User: The target is a putative stress protein (General stress protein 26) from candidate-phyla bacteria.

Target: MTDGLLKHRLEKLRDFISEHKLAVIATVEPHYCLPQAAVVGFSIGKHFELYFGTSVYTRKYINIQKNPRVAFVIGWTKGKTVQYEGEAVELTAEEILEYKKNALGDVPSIAKYIHDEEMVFYKVRPKMIKYSDLSVDPWEVFELERFSY

Starting nanobody, numbered sequentially along the chain: QVQLQESGGGLEQAGDSLRLSCAASGLRVSFFNMGWFRQAPGKEREFVAYISAIDSDTYYTNSVKGRFTISRDNAKNTVYLQMNSLKPEDTAVYYCARQLARADPTNPANVAYWGQGTQVTVSS

Here is the predicted structure of the unmutated complex.
């Protein structure tokens, strides 16, 4: 893949993901390795990281403690979607504030709970992101595993 | 607001036993990965033991396996390190830690909160 094509695809991908405030997260139940899904609010970072928080009482918290591999679906209308696979890394309150200074107003639920000791915040490092647009002919589908050029 | 207060350190003879306690406030120890690290004079802080948040799985550095036991009492919001068969090389300041959920729990950089430390000295 040329660097020009990669740049174009990364820009399209960022534009699409940035239009969304909610995603479906998939996590793995640790005893039987069962898939489990939930809605989360998120924001996207400079290197295609996702940032989200969850309470310690949720199944996704319990699952991530044992298996940090997660997947997201971002967007599911008008024939367009992103499938995002990555690895979750817990952040301190100071780290999430540093990464999201200019974006705190974009994700009020994260800003509201950042000092709640029963909330945990994650950065997700992307491993693979797939974009699909089935509203055009031919369909536009691509997968990326490199997130810089 | 999070505070981890270690206690139970002291001077012991080789072969003796000692129990360290870590009383937590501002967090519930049952929800988090908790650990013990130690720092001997002139050395880097090193991993000793870890107890996981979900299933209370335990992990130990090789030099303490079979001698040390990490546990927690959720009702007392306290983490323990039972140290049996003490050796002079166990001499160190022992630190309680609330660990981040990251790939390497033995790395001190992956600790969210440290206690103040308690001295353990083992003479031959």
């Amino acid at each position: 893949m040329t660097d020009g094509l990669l740049k174009h695809r990364l820009e399209k991908l960022r534009d699409f993901i940035s239009e969304h405030k909610l995603a479906v997260i998939a996590t793995v139940e640790p005893h039987y390795c069962l898939p489990q899904a939930a809605v989360v609010g998120f924001s996207i970072g400079k290197h295609f990281e996702l940032y989200f928080g969850t309470s310690v009482y949720t199944r996704k918290y319990i699952n991530i403690q044992k298996n940090p591999r997660v997947a997201f679906v971002i967007g599911w209308t008008k024939g367009k979607t992103v499938q995002y696979e990555g690895e979750a890394v817990e952040l301190t309150a100071e780290e999430i504030l540093e990464y999201k200074k200019n974006a705190l107003g974009d994700v009020p639920s994260i800003a509201k709970y950042i000092h709640d000791e029963e909330m945990v915040f994650y950065k997700v490092r992307p491993k693979m992101i797939k974009y699909s647009d089935l509203s055009v002919d031919p369909w536009e589908v691509f997968e990326l595993e490199r997130f810089s050029y | 607001q999070v505070q981890l207060q270690e206690s139970g350190g002291g001077l012991e003879q080789a072969g003796d036993s000692l129990r360290l306690s870590c009383a937590a406030s501002g967090l519930r120890v049952s929800f988090f990965n908790m650990g013990w690290f130690r720092q001997a004079p002139g050395k880097e802080r090193e991993f000793v033991a870890y107890i996981s948040a979900i299933d209370s799985d335990t992990y130990y550095t090789n030099s303490v396996k079979g001698r040390f036991t990490i546990s927690r009492d959720n009702a007392k919001n306290t983490v323990y390190l039972q140290m049996n068969s003490l050796k002079p090389e166990d001499t160190a300041v022992y630190y309680c830690a609330r660990q981040l959920a990251r790939a390497d729990p033995t790395n001190p950089a992956n600790v969210a909160y440290w206690g103040q430390g308690t001295q353990v000295t083992v003479s031959s």

Expert: Every structure and effect on binding described here is computed, not measured.

User: What do Arg98→Tyr and Ala101→Gly do in the binder's CDR3? Arg98 forms a salt bridge with target Glu90, and Ala101 hydrogen-bonds to that residue through its backbone.

Expert: The pair is predicted to be very harmful, leaving no reliable bound arrangement. Tyrosine lacks the charge that pairs with target Glu90, and glycine may loosen the loop, so either could be responsible.

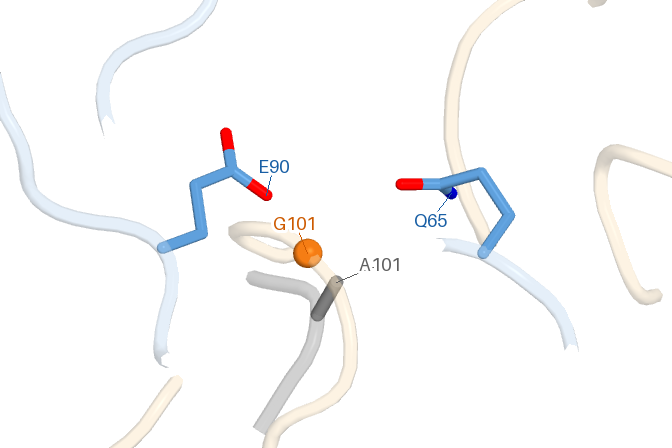
Ala101→Gly laid onto the earlier pose, with the old side chain gray, the new residue orange, and target Gln65 and Glu90 blue. These views use one predicted model apiece and draw its polar contacts as dashes; the text counts only contacts that most of the models share.

User: Back on the starting design, what about Arg28→Thr, Ile54→Val, Ala103→Arg and Ala112→Tyr? Arg28 hydrogen-bonds to target Tyr57 and pairs with target Glu118, Ile54 grazes target Ile62, and neither alanine makes a lasting contact.

Expert: This mutant is predicted to be beneficial and becomes the best design so far. Arg103 lies against target Val89, bonds to the backbone of target Glu90 and forms a salt bridge with target Glu95. It takes both polar contacts from binder Arg102, which now reaches target Ile64 and Gln65. Tyr112 covers the target's Thr92, Ala93 and Ile96, Val54 meets target Gln65, and Thr28 only brushes target Glu118. The broader CDR3 contact may outweigh the CDR1 losses, though no single edit can be credited.

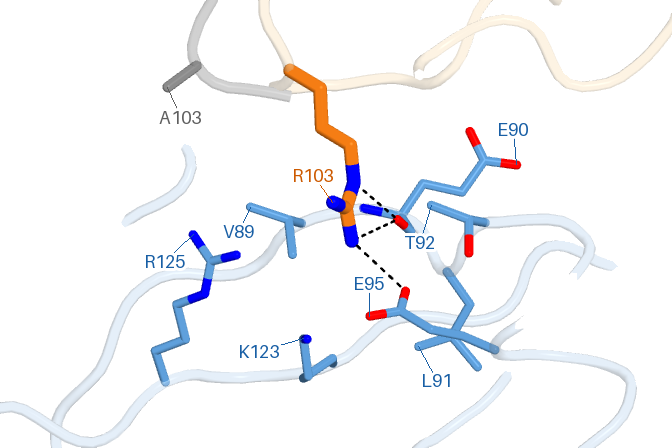
Ala103→Arg with target Val89, Glu90, Glu95, Lys123 and Arg125.

User: Keeping those edits, suppose we add Thr28→Ser, Phe31→Trp, Phe32→Tyr and Arg103→Val. Thr28 skims target Glu118, both phenylalanines rest on target Val56, and Arg103 pairs with target Glu95.

Expert: Together they are predicted to be strongly deleterious. No dependable complex emerges. Valine cannot keep the salt bridge, and the larger rings may fit poorly, but those effects cannot be separated.

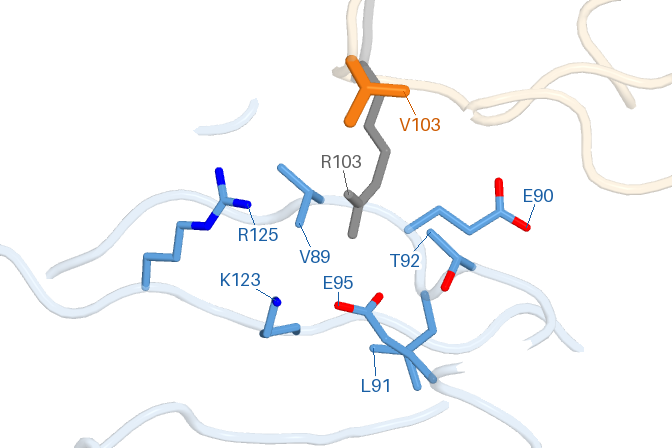
Arg103→Val laid onto the earlier pose, near target Val89, Glu90 and Glu95.

User: How do Leu100→Met and Tyr113→Lys fare? Leu100 sits against the target's Glu90, Leu91 and Thr92, while Tyr113 leans on and hydrogen-bonds to target Glu117.

Expert: The effect is predicted to be severely harmful, and the binder's placement becomes uncertain. Lysine could in principle pair with glutamate, but the shape of the ring or of the branched leucine may matter more.

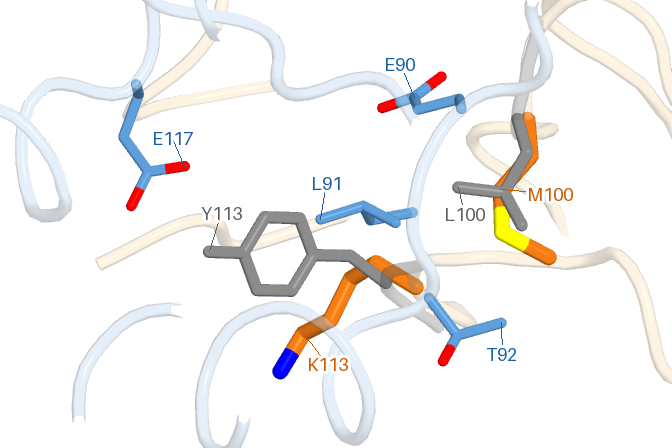
Leu100→Met and Tyr113→Lys with target Glu90, Leu91, Thr92 and Glu117.

User: And Phe31→Arg alone? This CDR1 ring lies on the target's Val56 and Tyr57, and its backbone bonds to target Tyr61.

Expert: It is predicted to be neutral, so Phe31 stays. Arginine preserves those contacts and adds a hydrogen bond to the backbone of target Val56. Elsewhere, binder Thr28 gains a bond to target Glu118, while binder Tyr113 loses its packing against target Glu117. Arginine's long carbon chain probably stands in for the ring.

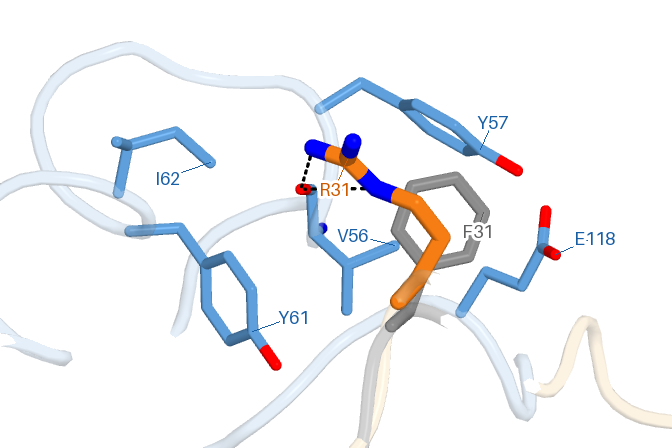
Phe31→Arg beside target Val56, Tyr57 and Tyr61.

User: What does Leu100→Glu do, where leucine rests along the target's Glu90 to Thr92?

Expert: This single edit is predicted to be highly deleterious, with no convincing bound structure. It puts a negative charge beside target Glu90 and removes a nonpolar surface, so repulsion and lost packing are both plausible causes.

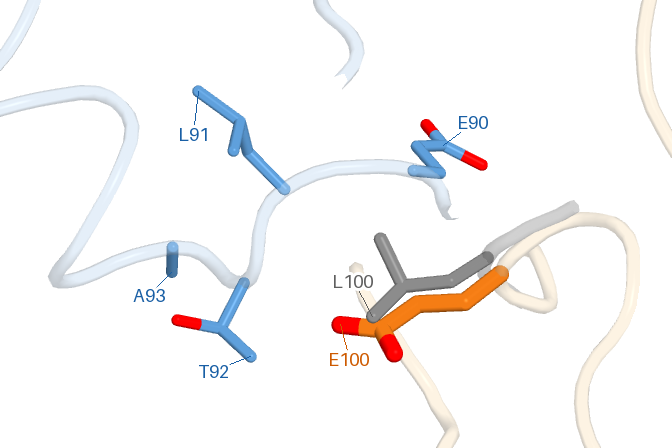
Leu100→Glu with target Glu90, Leu91, Thr92 and Ala93.

User: Consider Arg98→Asp with Arg103→Lys. These arginines pair with the target's Glu90 and Glu95, respectively.

Expert: That combination is predicted to be very harmful. The nanobody has no well-defined position. Reversing the charge facing target Glu90 is the likelier cause, though lysine, while still positive, may not reproduce arginine's reach and hydrogen bonding.

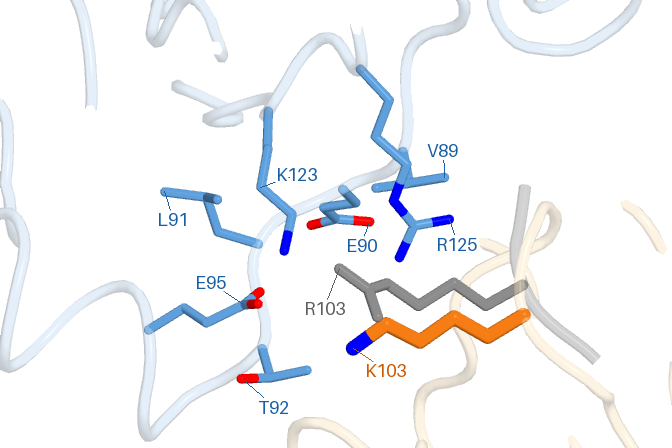
Arg103→Lys laid onto the earlier pose, with target Val89, Glu90 and Glu95.

User: What about Leu27→Ile, Phe31→Gly, Arg98→Tyr and Ala101→Gly? Leu27 has no regular partner, Phe31 covers target Val56 and Tyr57, and the other two engage target Glu90.

Expert: The mutant is predicted to be strongly deleterious and yields no trustworthy complex. It contains the pair that hurt the starting design, which may be explanation enough. Removing the ring at position 31 could add to the damage.

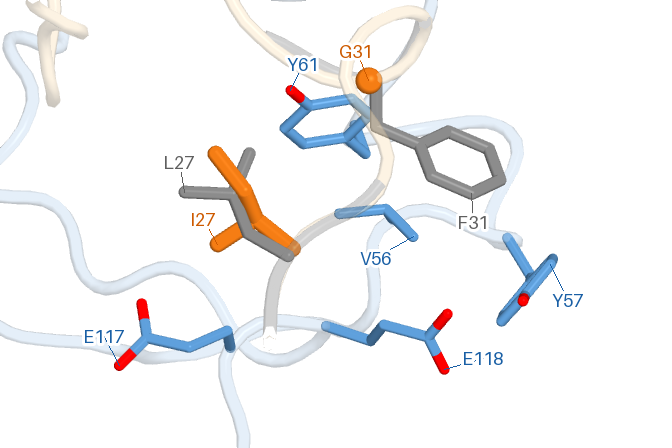
Phe31→Gly and Leu27→Ile laid onto the earlier pose, near target Val56, Tyr57 and Tyr61.

User: How does Arg102→Asn do? This CDR3 arginine lies across the target's Ile64, Gln65, Pro68 and Val89, bonding to the backbone of Gln65.

Expert: The edit is predicted to be helpful and joins the best design so far. Asn102 stays against target Pro68 and Val89 and hydrogen-bonds to the backbones of target Ile64 and Ala88. Its short amide seems well sized to link a target helix with the neighboring strand. Shedding a positive charge beside binder Arg103 may also help.

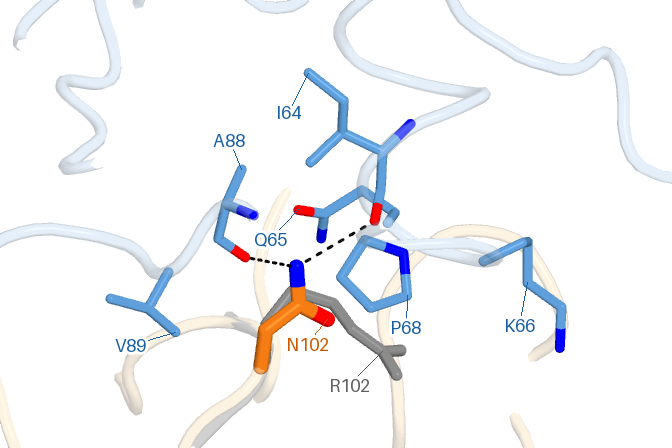
Arg102→Asn among target Ile64, Gln65, Pro68, Ala88 and Val89.

User: From there, what happens with Asn33→Asp, Asp57→Tyr, Ala101→Ser and Asn102→Arg? Asn33 grazes target Gln65, Asp57 pairs with target Lys66, Ala101 bonds to target Glu90, and Asn102 links target Ile64 and Ala88.

Expert: These are predicted to be severely harmful. Ser101 adds a hydrogen bond to target Gln65, which Asp33 still only grazes. However, Tyr57 loses the salt bridge, binder Asp55 stops packing against target Lys66, and Arg102 returns to its earlier contacts. Undoing the asparagine and loosening CDR2 probably both contribute.

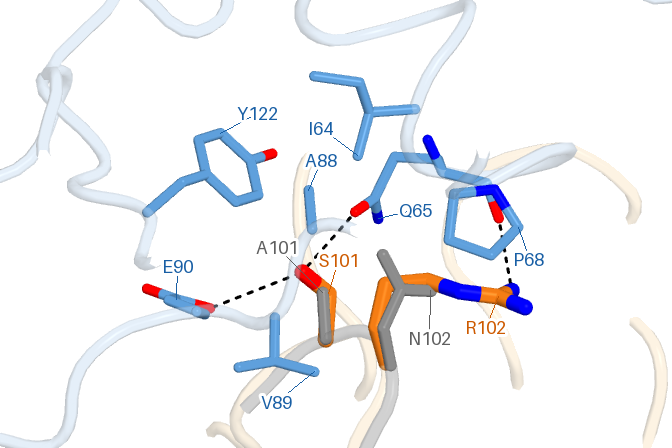
Asn102→Arg and Ala101→Ser with target Ile64, Gln65, Ala88 and Glu90.

User: Take Val54→Ile, Asn102→Arg, Arg103→Ile and Tyr112→Leu. In order, the current residues touch the target's Ile62 and Gln65, its Ile64 and Ala88, its Val89 and Glu95, and its Ala93 and Ile96.

Expert: The set is predicted to be highly deleterious, and no clear binding mode remains. Giving up the asparagine's bonds, a salt bridge and an aromatic surface together likely strips too much from CDR3.

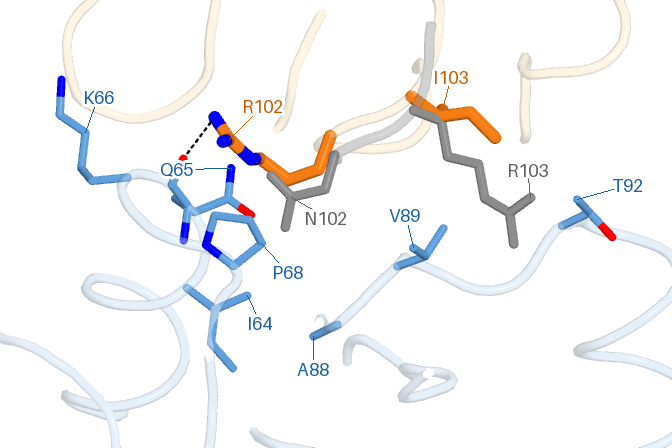
Asn102→Arg and Arg103→Ile near target Ile64, Pro68, Ala88 and Val89.

User: What of Gly26→Tyr, Leu27→Gln, Asn33→Phe and Tyr112→Glu? Gly26 and Asn33 lightly contact target Glu117 and Gln65, respectively, Leu27 has no stable contact, and Tyr112 rests on target Ala93 and Ile96.

Expert: This mutant is predicted to be very harmful, with no credible docked structure. Glutamate seems a poor match for that nonpolar helix surface, and the new CDR1 rings might crowd their surroundings.

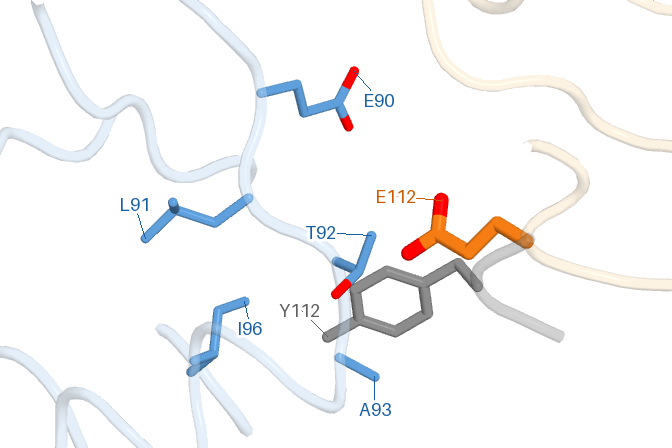
Tyr112→Glu beside target Thr92, Ala93 and Ile96.

User: And Phe31→Leu with Asn33→Gly? Phe31 spans target Val56 and Tyr57, while Asn33 just reaches target Gln65.

Expert: They are predicted to be harmful, though less drastically. Leu31 keeps target Val56 and the backbone bond to target Tyr61 but loses target Tyr57. Gly33 makes no lasting contact, and binder Ala53 replaces Val54 against target Gln65. Leucine may lack the reach of phenylalanine or arginine, although the glycine could also be to blame.

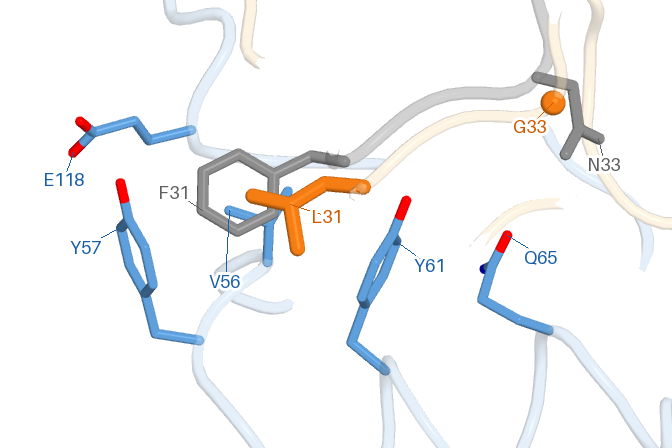
Phe31→Leu and Asn33→Gly with target Val56, Tyr57, Tyr61 and Gln65.

User: Suppose the edits are Phe31→Trp, Phe32→Asn, Asp55→Glu and Ala101→Ser. Both rings touch target Val56, Asp55 pairs with target Lys66, and Ala101 bonds to target Glu90.

Expert: The result is predicted to be strongly deleterious. Trp31 additionally reaches target Ile62, and Ser101 gains bonds to target Gln65 and Glu90. But Asn32 scarcely meets target Val56, Glu55 loses the salt bridge, and binder Tyr113 lets go of target Glu117. The new contacts apparently cannot make up for the lost ones.

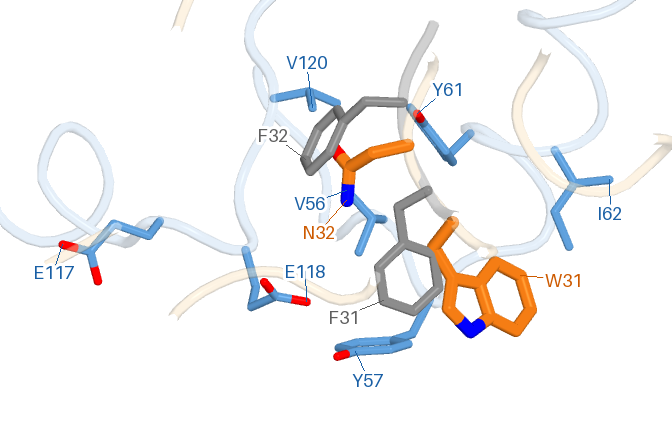
Phe31→Trp and Phe32→Asn near target Val56, Tyr57, Tyr61 and Ile62.

User: What does Arg103→Gln do alone? The arginine pairs with target Glu95 but also sits near the target's positive Lys123 and Arg125.

Expert: The swap is predicted to be harmful. Gln103 still lies against target Val89 and bonds to the backbone of target Glu90, but the salt bridge is gone. That attraction seems to be worth more than relief from the nearby like charges.

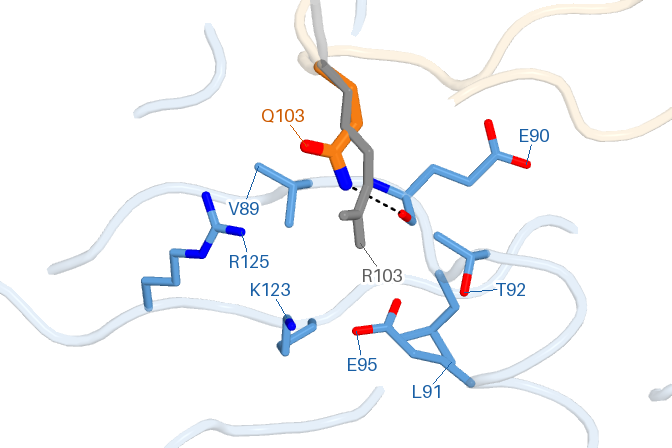
Arg103→Gln with target Val89, Glu90, Glu95, Lys123 and Arg125.

User: How about Phe31→Arg, Asp57→Gly, Arg98→Lys and Leu100→Pro? Phe31 covers target Val56 and Tyr57, Asp57 pairs with target Lys66, and Arg98 and Leu100 both meet target Glu90.

Expert: Collectively they are predicted to be severely deleterious, and the complex cannot be placed reliably. Phe31→Arg is predicted to be harmless alone in an earlier design, so suspicion falls on the others. Proline may distort CDR3, glycine forfeits a salt bridge, and lysine alters the geometry of another.

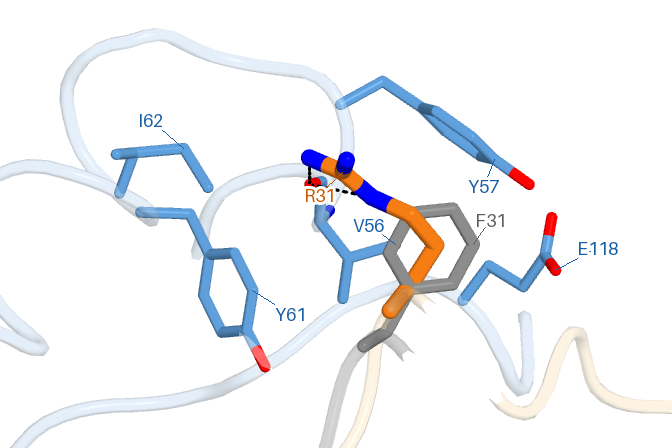
Phe31→Arg with target Val56, Tyr57, Tyr61 and Glu118.

User: What about Ser52→Met and Ala53→Val in CDR2? Ser52 has no consistent target contact, and Ala53 brushes target Gln65.

Expert: The pair is predicted to be beneficial, and both edits are kept. Met52 and Val53 only graze target Gln65, with Val53 also skimming target Ile62. Their neighbors change more: binder Val54 gains contact with target Pro30 and Lys66, and binder Asp55 trades its hold on target Lys66 for a hydrogen bond to target His31. The bulkier side chains may work indirectly by reseating the loop.

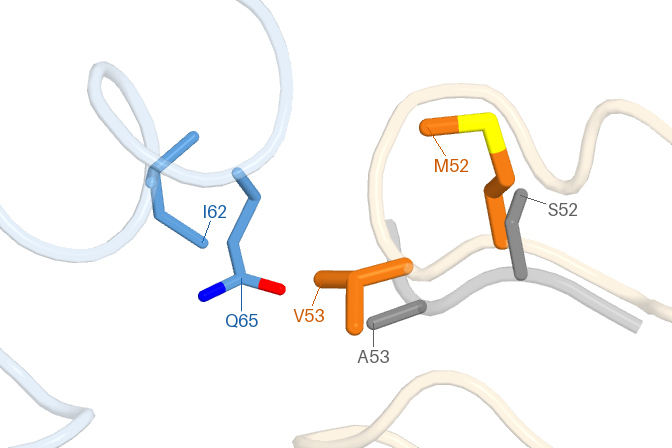
Ala53→Val and Ser52→Met beside target Ile62 and Gln65.

User: Which design is best overall?

Expert: It is that mutant, which carries Arg28→Thr, Ser52→Met, Ala53→Val, Ile54→Val, Arg102→Asn, Ala103→Arg and Ala112→Tyr. Relative to the start, these edits together are predicted to be highly beneficial, and the interface is modelled with confidence.

Final design: QVQLQESGGGLEQAGDSLRLSCAASGLTVSFFNMGWFRQAPGKEREFVAYIMVVDSDTYYTNSVKGRFTISRDNAKNTVYLQMNSLKPEDTAVYYCARQLANRDPTNPANVYYWGQGTQVTVSS

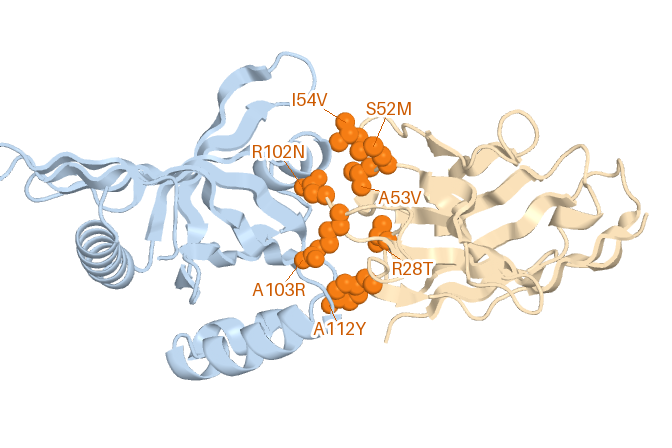
The whole final complex, with the target pale blue, the binder pale orange, and side chains that differ from the start as orange spheres.

User: What does this target want from a binder?

Expert: The predictions favor a CDR3 built around target Glu90, with positive Arg98 pairing with it, nonpolar Leu100 lying against it and the backbone of Ala101 bonding to it. At binder position 102 they prefer a short amide that reaches the target's backbone, and at 103 an arginine for target Glu95. Binder Tyr112 covers target Ala93 and Ile96, while binder Tyr113 and Val2 meet target Glu117, though none is tested alone.

In CDR1, position 31 appears to need enough reach for target Val56 and Tyr57, which phenylalanine or arginine supplies, with Phe32 alongside. The favored CDR2 has nonpolar residues at 52 to 54, with Asp55 facing target His31 and Asp57 facing target Lys66.

The clearest things to avoid are an acid at binder position 100 and loss of the charge at 103. Every mutant replacing Arg98 also fares far worse in the predictions, though always alongside other edits, so that salt bridge is best left intact.